The starting design is a 119-residue nanobody, and the target is a bacterial thiamine-binding protein domain-containing protein. How the nanobody sits on it is uncertain: the prediction doesn't settle on a placement, so there are no starting contacts to trust. Every structure and outcome here is computed, and none has been confirmed by experiment.

Target sequence: MSVLLEFSMFPIDKGESISEYVSRVLSVIDGGGVSYRLTAMGTVLETETLDDALRFIREGYAKLEPDCNRVSVYAKLDIRKGKSGRMQQKVESVEKKVGKKLKTA

Starting nanobody: QWQLVESGGGLVQAGGSLRLSCTASGFTGSINMMGWYRQTAGNEREWVAFIDIHLLPHYADSVKGRFTISRDNAKNTVYLQMNSLKPEDTAVYYCAAISMDFGDAHMYWGQGTPVTVSS

Predicted structure:
Amino acid sequence: MSVLLEFSMFPIDKGESISEYVSRVLSVIDGGGVSYRLTAMGTVLETETLDDALRFIREGYAKLEPDCNRVSVYAKLDIRKGKSGRMQQKVESVEKKVGKKLKTA
Amino acid sequence: QWQLVESGGGLVQAGGSLRLSCTASGFTGSINMMGWYRQTAGNEREWVAFIDIHLLPHYADSVKGRFTISRDNAKNTVYLQMNSLKPEDTAVYYCAAISMDFGDAHMYWGQGTPVTVSS
Repeated sequence: MSVLLEFSMFPIDKGESISEYVSRVLSVIDGGGVSYRLTAMGTVLETETLDDALRFIREGYAKLEPDCNRVSVYAKLDIRKGKSGRMQQKVESVEKKVGKKLKTA
Repeated sequence: QWQLVESGGGLVQAGGSLRLSCTASGFTGSINMMGWYRQTAGNEREWVAFIDIHLLPHYADSVKGRFTISRDNAKNTVYLQMNSLKPEDTAVYYCAAISMDFGDAHMYWGQGTPVTVSS
């Protein structure tokens, strides 16, 4: 099973600090061991199950919940049986473009 | 050279209406959210309403039911229809935009448009 999740999550009560909070959510995705792509519209990631995709939404929110009073979430899922590996090449391309490792050792 | 150009502010009597607009140009990234903050003298800016690129609106509790935000993605323009205005709505209203670029997010501000609601 291949689940593509197009996803964006932002605090709407933080004004000038929004980049810091978006970075926390991105860190959850980057550390989650799945193929993902950063786009101009948000993040697209691929999971093997629906439960895994929903877990990323829940864990992303968990990073904002302690200090954000209002959070906007957009999520679109494209679920296909019998498919996988639609995103792997884009993860590697993003790391090379930023010129830094996305993970520390 | 990005710009946020606001219009529609002014003086209005309590119970009246105003329509603010803001047009974004010159942005290199995608504009994920557009909306409005407001500020009274001596206070921090207060968010009022945002609408994302998927046209999902968000409102502060103090304006819910009275203000309507809308967005024209083709024109990169956001509108705030303000109805049933109260003296407490008097503020400088700032257009705000959140632009996404490759995993970063940045907030941008207009210069502000004054709104005065007289009793």

Numbering runs sequentially along each chain and follows no antibody scheme. Each mutant is made from, and compared with, the best design so far, which I'll call the parent.

With S30I and F102W installed, the nanobody is predicted to be about as good a binder as the parent. One substitution trades a small polar serine in CDR1 for a branched hydrocarbon, and the other enlarges an aromatic ring in CDR3. Neither version has a reliable placement, so I can't say what these side chains meet. The starting design stays the parent.

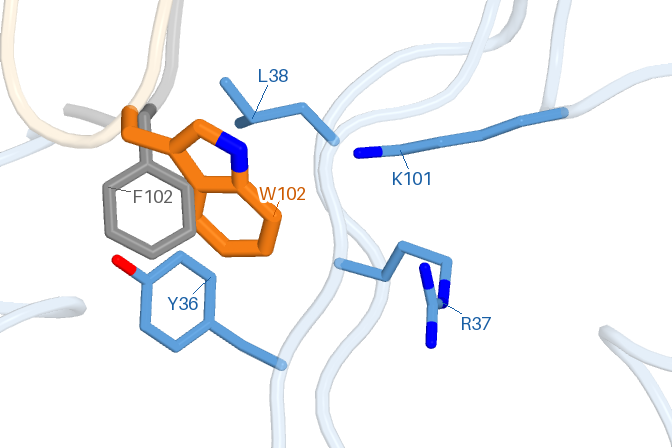
F102W near target Tyr36, Arg37 and Leu38, with the old binder laid onto the new pose and, as in all the close-ups, the old side chain gray, the new one orange and target residues blue. The close-ups each come from a single predicted structure, whose polar contacts are dashed; the description keeps to bonds found in a majority of the models.

Next come I98W, M100L and A105T, which together hurt predicted binding. All lie in CDR3, where they introduce a bulky indole, replace a flexible methionine with a branched leucine, and add a hydroxyl. The placement is still unresolved, so contacts can't explain the loss, and all three are dropped.

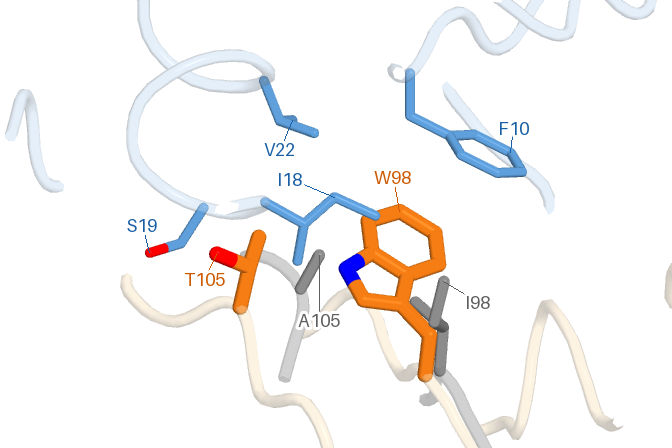
I98W and A105T, shown with target Phe10, Ile18, Ser19 and Val22.

As for A105V alone, the nanobody ends up binding worse in the prediction. Valine adds just two methyl groups to this CDR3 side chain. With no dependable pose before or after, all we learn is that a little more hydrophobic bulk here doesn't help the starting sequence.

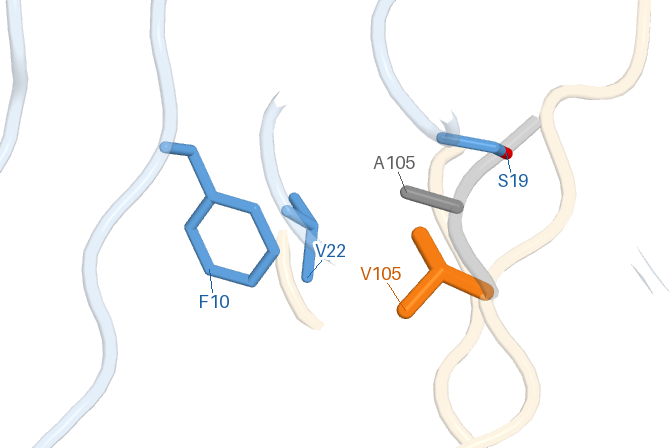
A105V, shown with target Phe10, Ser19 and Val22.

Computationally, the mutant carrying H54Y and M100K binds less favorably than the parent. It has a larger ring in CDR2 and a positive charge in place of a hydrophobic CDR3 side chain. It finds no clear seat on the target either, and either substitution could be responsible.

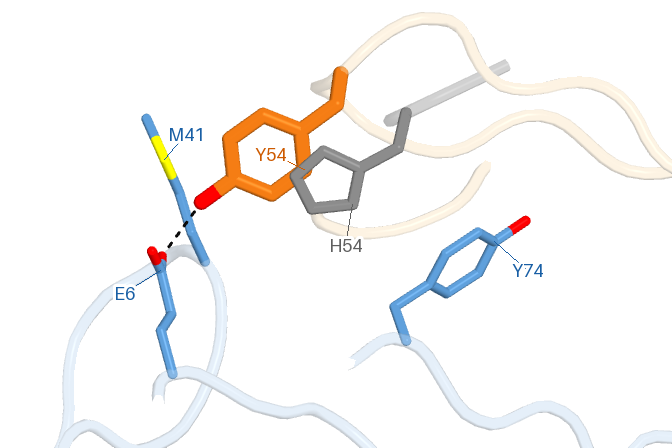
H54Y, shown with target Glu6, Met41 and Tyr74.

After A105H, the nanobody shows a loss in predicted affinity. This puts a polar ring where CDR3 had only a methyl group. Both histidine and valine therefore do worse than alanine in this background, though there is no trustworthy structure to say why.

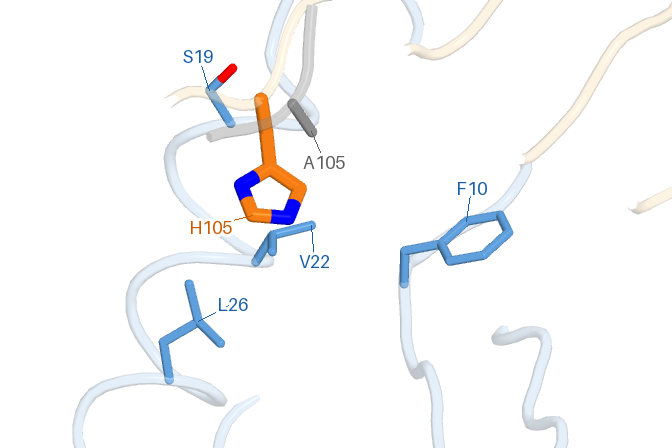
A105H, shown with target Phe10, Ser19, Val22 and Leu26.

With H54Y, M100L and F102W installed, the nanobody is expected to be an inferior binder. Each has appeared in an earlier mutant, and regrouping them across CDR2 and CDR3 still gives no well-defined complex to interpret. The parent remains the starting design.

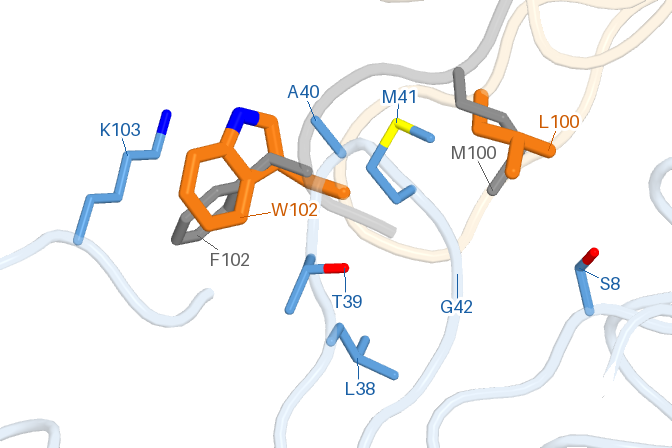
F102W and M100L, shown with target Ser8 and the stretch from Leu38 to Gly42.

Next come S30I, N32K and F102H, which together help predicted binding, and now there is a pose to read. In CDR1, Ile30 rests against target Ala40 and Met41. Binder Lys32 lies against target Phe10 and hydrogen bonds to target Ser8 and the backbone of Met41. Lysine suits such a spot, since its hydrocarbon stem can cover a ring while its amine reaches polar partners.

In CDR3, His102 makes a backbone-to-backbone hydrogen bond with Thr39, on a target strand. That bond doesn't use the imidazole, so it doesn't by itself explain a preference for histidine. No single substitution can take the credit, and all three go into the new parent.

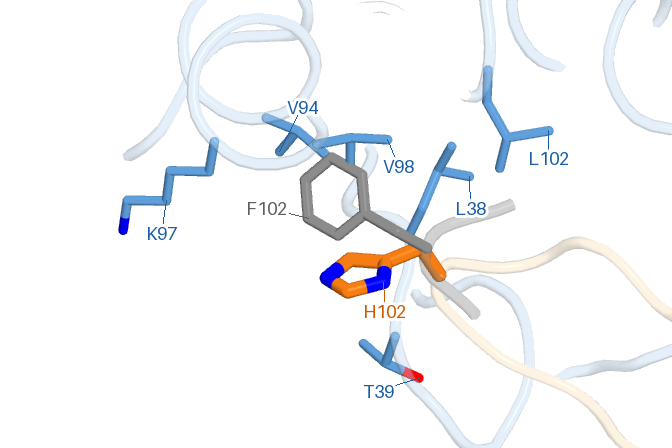
F102H, shown with target Leu38, Thr39, Val94, Lys97 and Val98.

As for H54W, H58D and A105F, the nanobody ends up with far worse predicted binding and loses its defined placement. In the parent's CDR2, His54 leans on target Tyr74 and His58 just grazes target Arg70. In CDR3, Ala105 lightly brushes target Phe10, Ile18, Ser19 and Val22. An aspartate near an arginine and a phenyl ring near a hydrophobic patch both sound attractive, but the two larger rings may need more room than there is. None of the three is kept.

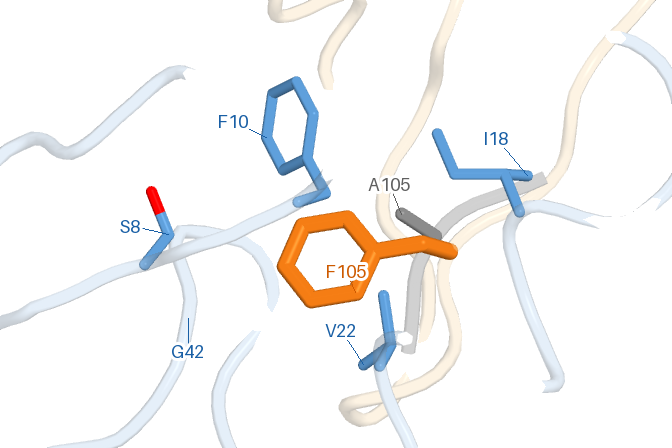
A105F, with the mutant laid onto the earlier design's pose, near target Phe10, Ile18 and Val22.

Computationally, the mutant carrying K32L and D101Y compares unfavorably with the parent, and its position becomes uncertain. Leucine has no amine with which to reproduce the bonds from binder Lys32 to target Ser8 and the Met41 backbone, a plausible cost. However, CDR3's Asp101 only skims target Thr39 and Ala40, and a bulky tyrosine there could be disruptive too.

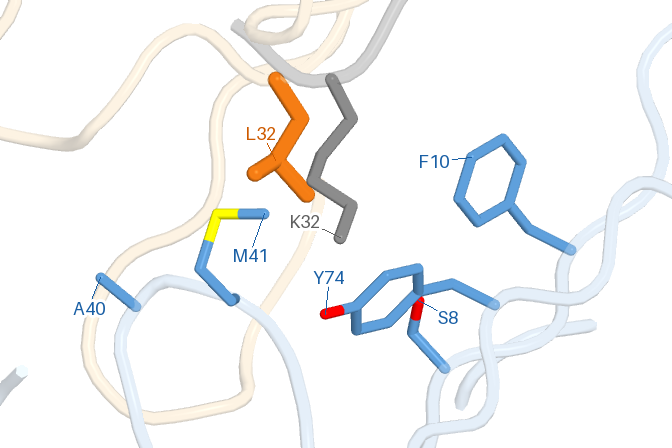
K32L, shown with target Ser8, Phe10, Met41 and Tyr74.

After I30D, F50Y and Y59N, modelled affinity falls below the parent's and the pose is no longer reliable. Aspartate puts a charge where binder Ile30 covered target Ala40 and Met41, likely a poor match for those nonpolar side chains. In CDR2, Phe50 had only a glancing contact with target Ile12, and Tyr59 bonded to target Arg70 through its backbone, which asparagine could in principle do as well. I suspect the aspartate, but this mutant doesn't isolate it.

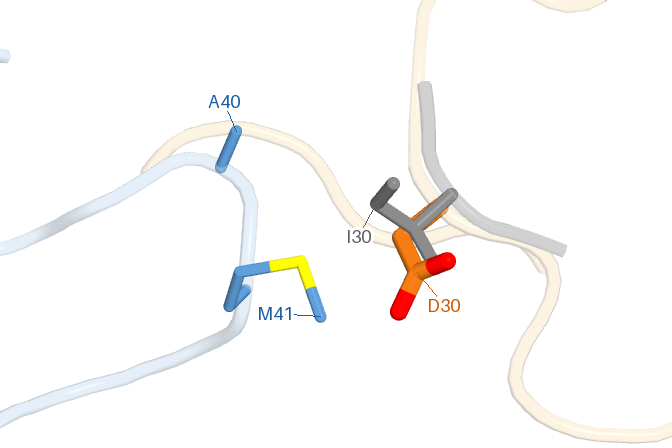
I30D, shown with target Ala40 and Met41.

With H58I and A105V installed, the nanobody is predicted to be a far superior binder, and it becomes the parent. Two marginal contacts turn into real packing. Where His58 hardly reached target Arg70, binder Ile58 sits against both Arg70 and Ile12. Binder Val105 settles onto Ile18 and Val22 of a target helix, which alanine only brushed. CDR3 also changes its grip: His102 now packs against target Leu38, Thr39 and Ala40, while binder Gly103 loses a backbone hydrogen bond with target Thr39 and binder Asp104 loses one to target Ser19.

The closer packing apparently outweighs those bonds. Remember that A105V alone hurt the starting design. Valine may pay off only once the rest of the binder holds it against the helix, or H58I may supply much of the gain.

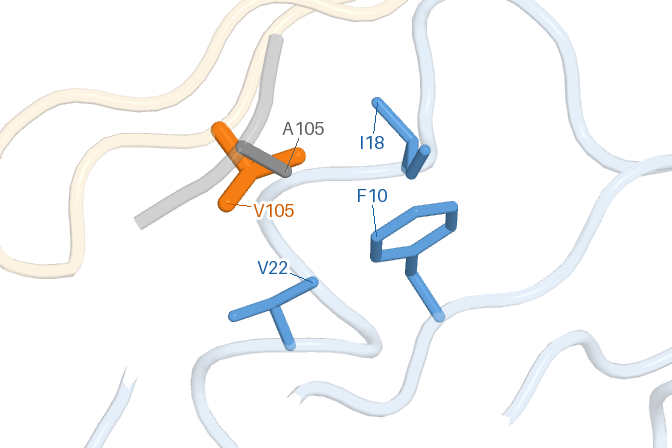
A105V, shown with target Phe10, Ile18 and Val22.

Next comes D101P, which hurts predicted binding badly and leaves no clear pose. Binder Asp101 makes only slight contact with target Thr39, so lost contact hardly explains a drop this large. Proline restricts the backbone and removes its amide hydrogen, and here it falls between binder Met100 and His102, both of which engage the target. My inference is that it distorts CDR3.

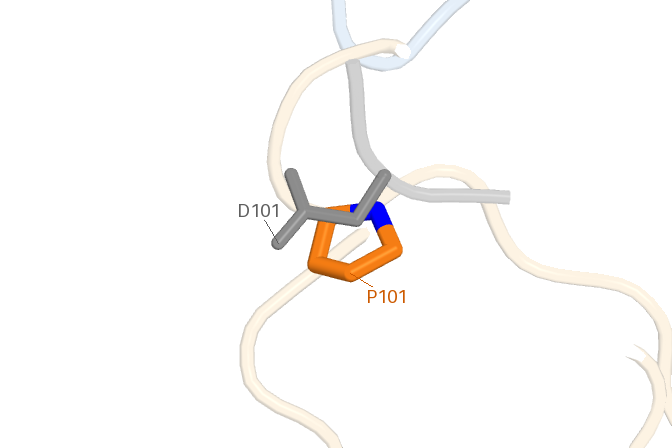
D101P, with no target residue close enough to be drawn.

As for I58V, I98G and H106F, the nanobody ends up binding far worse in the prediction, with its placement in doubt. Valine shortens the CDR2 side chain that reached target Ile12 and Arg70. Glycine removes the side chain of CDR3's Ile98, which lay against target Phe10 and Ile18, and probably loosens the loop as well. Binder His106 was only at the fringe of target Ile18 and Ser19. Lost hydrophobic packing is a likely cause, though the new phenylalanine can't be cleared.

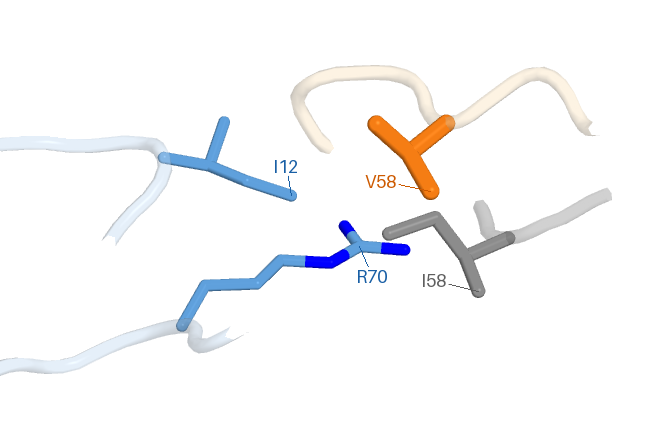
I58V, shown with target Ile12 and Arg70.

Computationally, the mutant carrying M100I, D101S and V105N binds much less favorably than the parent, and it can't be placed with confidence. Binder Met100 had stretched across target Phe10, Met41 and Gly42, a surface that the shorter, branched isoleucine may be unable to follow. Asparagine brings a polar amide to where binder Val105 met the nonpolar target Ile18 and Val22. Serine at binder position 101 gives up little direct contact, but could still affect the loop.

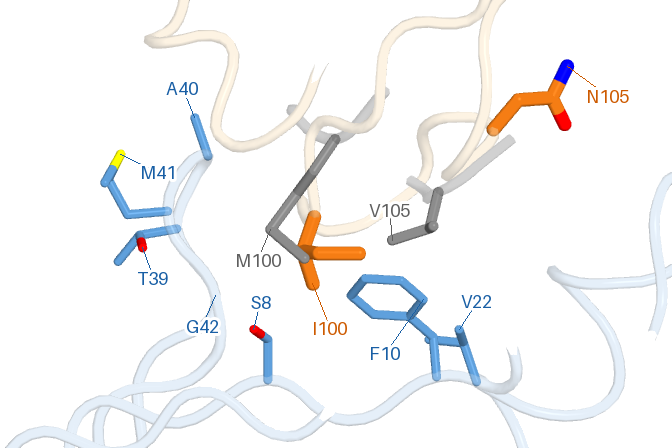
M100I and V105N, shown with target Phe10, Val22, Met41 and Gly42.

After K32L and V105A, the nanobody shows a large loss in predicted affinity, this time with a readable pose. Binder Leu32 touches target Met41 but lacks lysine's hydrogen bond to that residue's backbone and its contact with target Phe10. Binder Ala105 scarcely reaches the helix that valine packed against. Binder His102 also loses its packing along target Leu38 to Ala40, although binder Met100 picks up Ala40. Both CDR1 and CDR3 seem to loosen, so the parent keeps its lysine and valine.

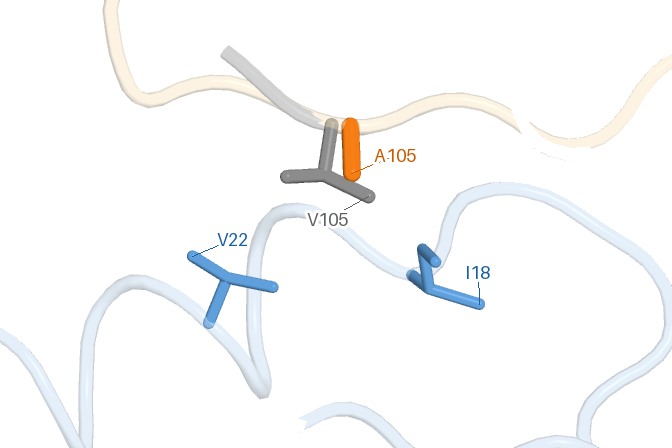
V105A, shown with target Ile18 and Val22.

With K32W and F50I installed, the nanobody is predicted to be an inferior binder. The local contacts don't explain it. Binder Trp32 spreads over target Ser8, Phe10, Met41 and Tyr74 and keeps a hydrogen bond to the Met41 backbone, while binder Ile50 meets target Ile12 as phenylalanine did. The losses are elsewhere: binder Ile58 leaves target Ile12, and framework Trp109 loses its contact with target Gly15 and its hydrogen bond to Glu16. The substitutions may shift the whole nanobody, filling one spot at the expense of others.

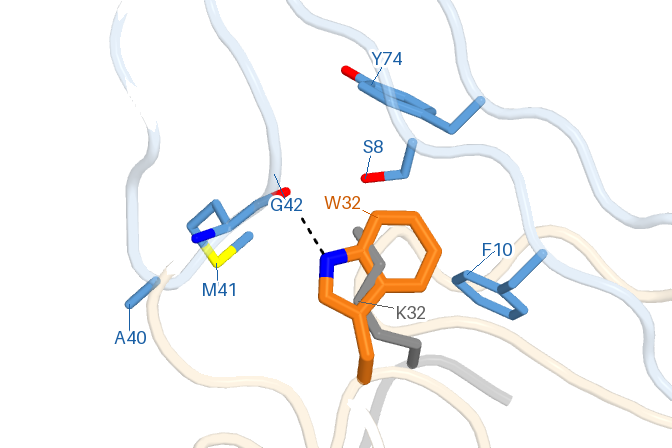
K32W, shown with target Ser8, Phe10, Met41 and Tyr74.

Next comes L55G, which helps predicted binding and is carried forward. Neither leucine nor glycine at this CDR2 position makes a consistent contact with the target, so the effect is presumably indirect. Framework Tyr37 gains a hydrogen bond to the backbone of target Lys14, and CDR3's Met107 gains packing against target Ile18, while binder His54 comes away from target Tyr74. Glycine permits backbone angles that leucine disfavors, which may let CDR2 relax and the nanobody settle differently.

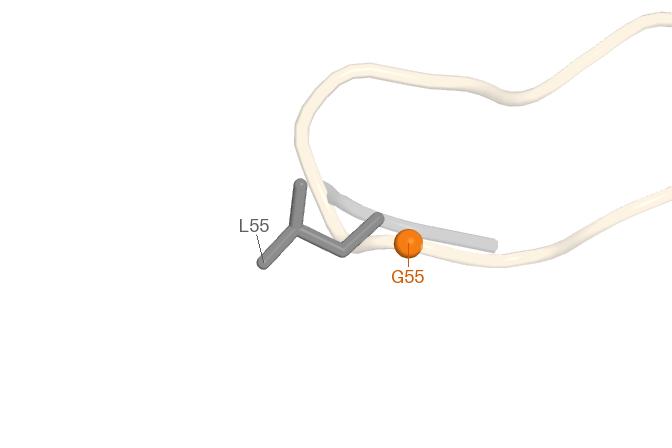
L55G, with no target residue close enough to be drawn.

As for M100L, H102W and V105A, the nanobody ends up with far worse computed binding. Binder Met100 spanned target Ser8, Met41 and Gly42, whereas leucine reaches only Met41. Binder Trp102 still meets target Thr39 and Ala40 and adds the target's own C-terminal Ala105, but loses Leu38 and the backbone bond with Thr39. Alanine at binder position 105 keeps target Ile18 and lets go of Val22.

Binder Lys32 and Tyr37 also lose their bonds to the target backbone at Met41 and Lys14, respectively. The bonds from binder Gly103 and Asp104 to target Thr39 and Ser19 return, again accompanying the less favored arrangement of CDR3. None of these substitutions is kept.

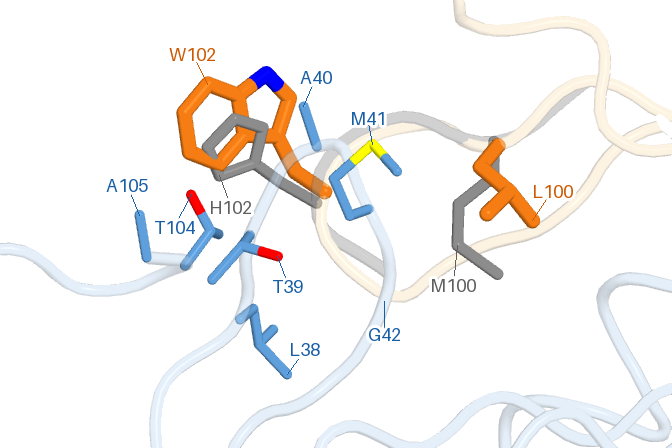
H102W and M100L, shown with the target stretch from Leu38 to Gly42 and target Ala105.

The best design overall is therefore the one carrying S30I, N32K, L55G, H58I, F102H and A105V. It is predicted to bind far better than the start, with moderate confidence in the modelled interface.

Final nanobody: QWQLVESGGGLVQAGGSLRLSCTASGFTGIIKMMGWYRQTAGNEREWVAFIDIHGLPIYADSVKGRFTISRDNAKNTVYLQMNSLKPEDTAVYYCAAISMDHGDVHMYWGQGTPVTVSS

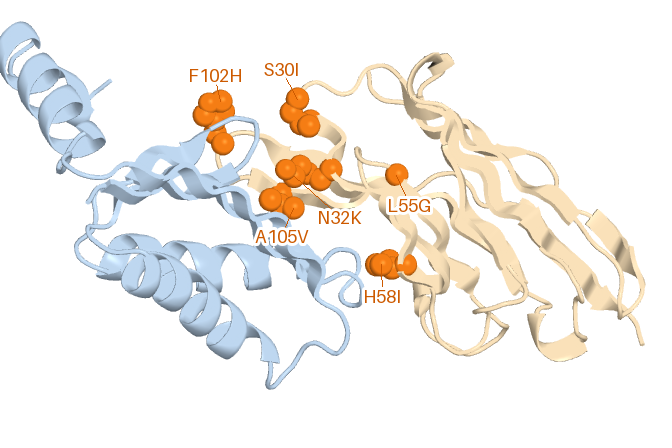
The whole final complex, with the target pale blue, the binder pale orange and the side chains that differ from the start as orange spheres.

What the predictions favor on this target is well-fitted hydrophobic packing, supported by hydrogen bonds to its backbone. Around target Phe10 and the stretch from Leu38 to Gly42, that means a nonpolar side chain at binder position 30, a long hydrogen bond donor like Lys32, a flexible, unbranched Met100, and a modest ring like His102 whose backbone pairs with target Thr39. The target helix suits medium aliphatic side chains, with binder Ile98 bridging Phe10 and Ile18, and binder Val105 covering Ile18 and Val22.

Target Ile12 is met by hydrophobic binder residues Met33, Trp47, Phe50 and Ile58, with Trp47 and Ile58 also lying against target Arg70. Framework Tyr37 and Trp109 hold the target loop from Ile12 to Glu16 with aromatic side chains that can hydrogen bond, though neither was varied. Away from the contacts, glycine is favored over leucine at binder position 55.

The predictions argue directly against proline at binder position 101. Less directly, because the substitutions came in groups, they disfavor aspartate at 30 or 58, leucine at 32, glycine at 98, branching at 100, and polar or bulky residues at 105. They also give no reason to chase a bigger ring or an extra hydrogen bond when it costs packing elsewhere in the interface.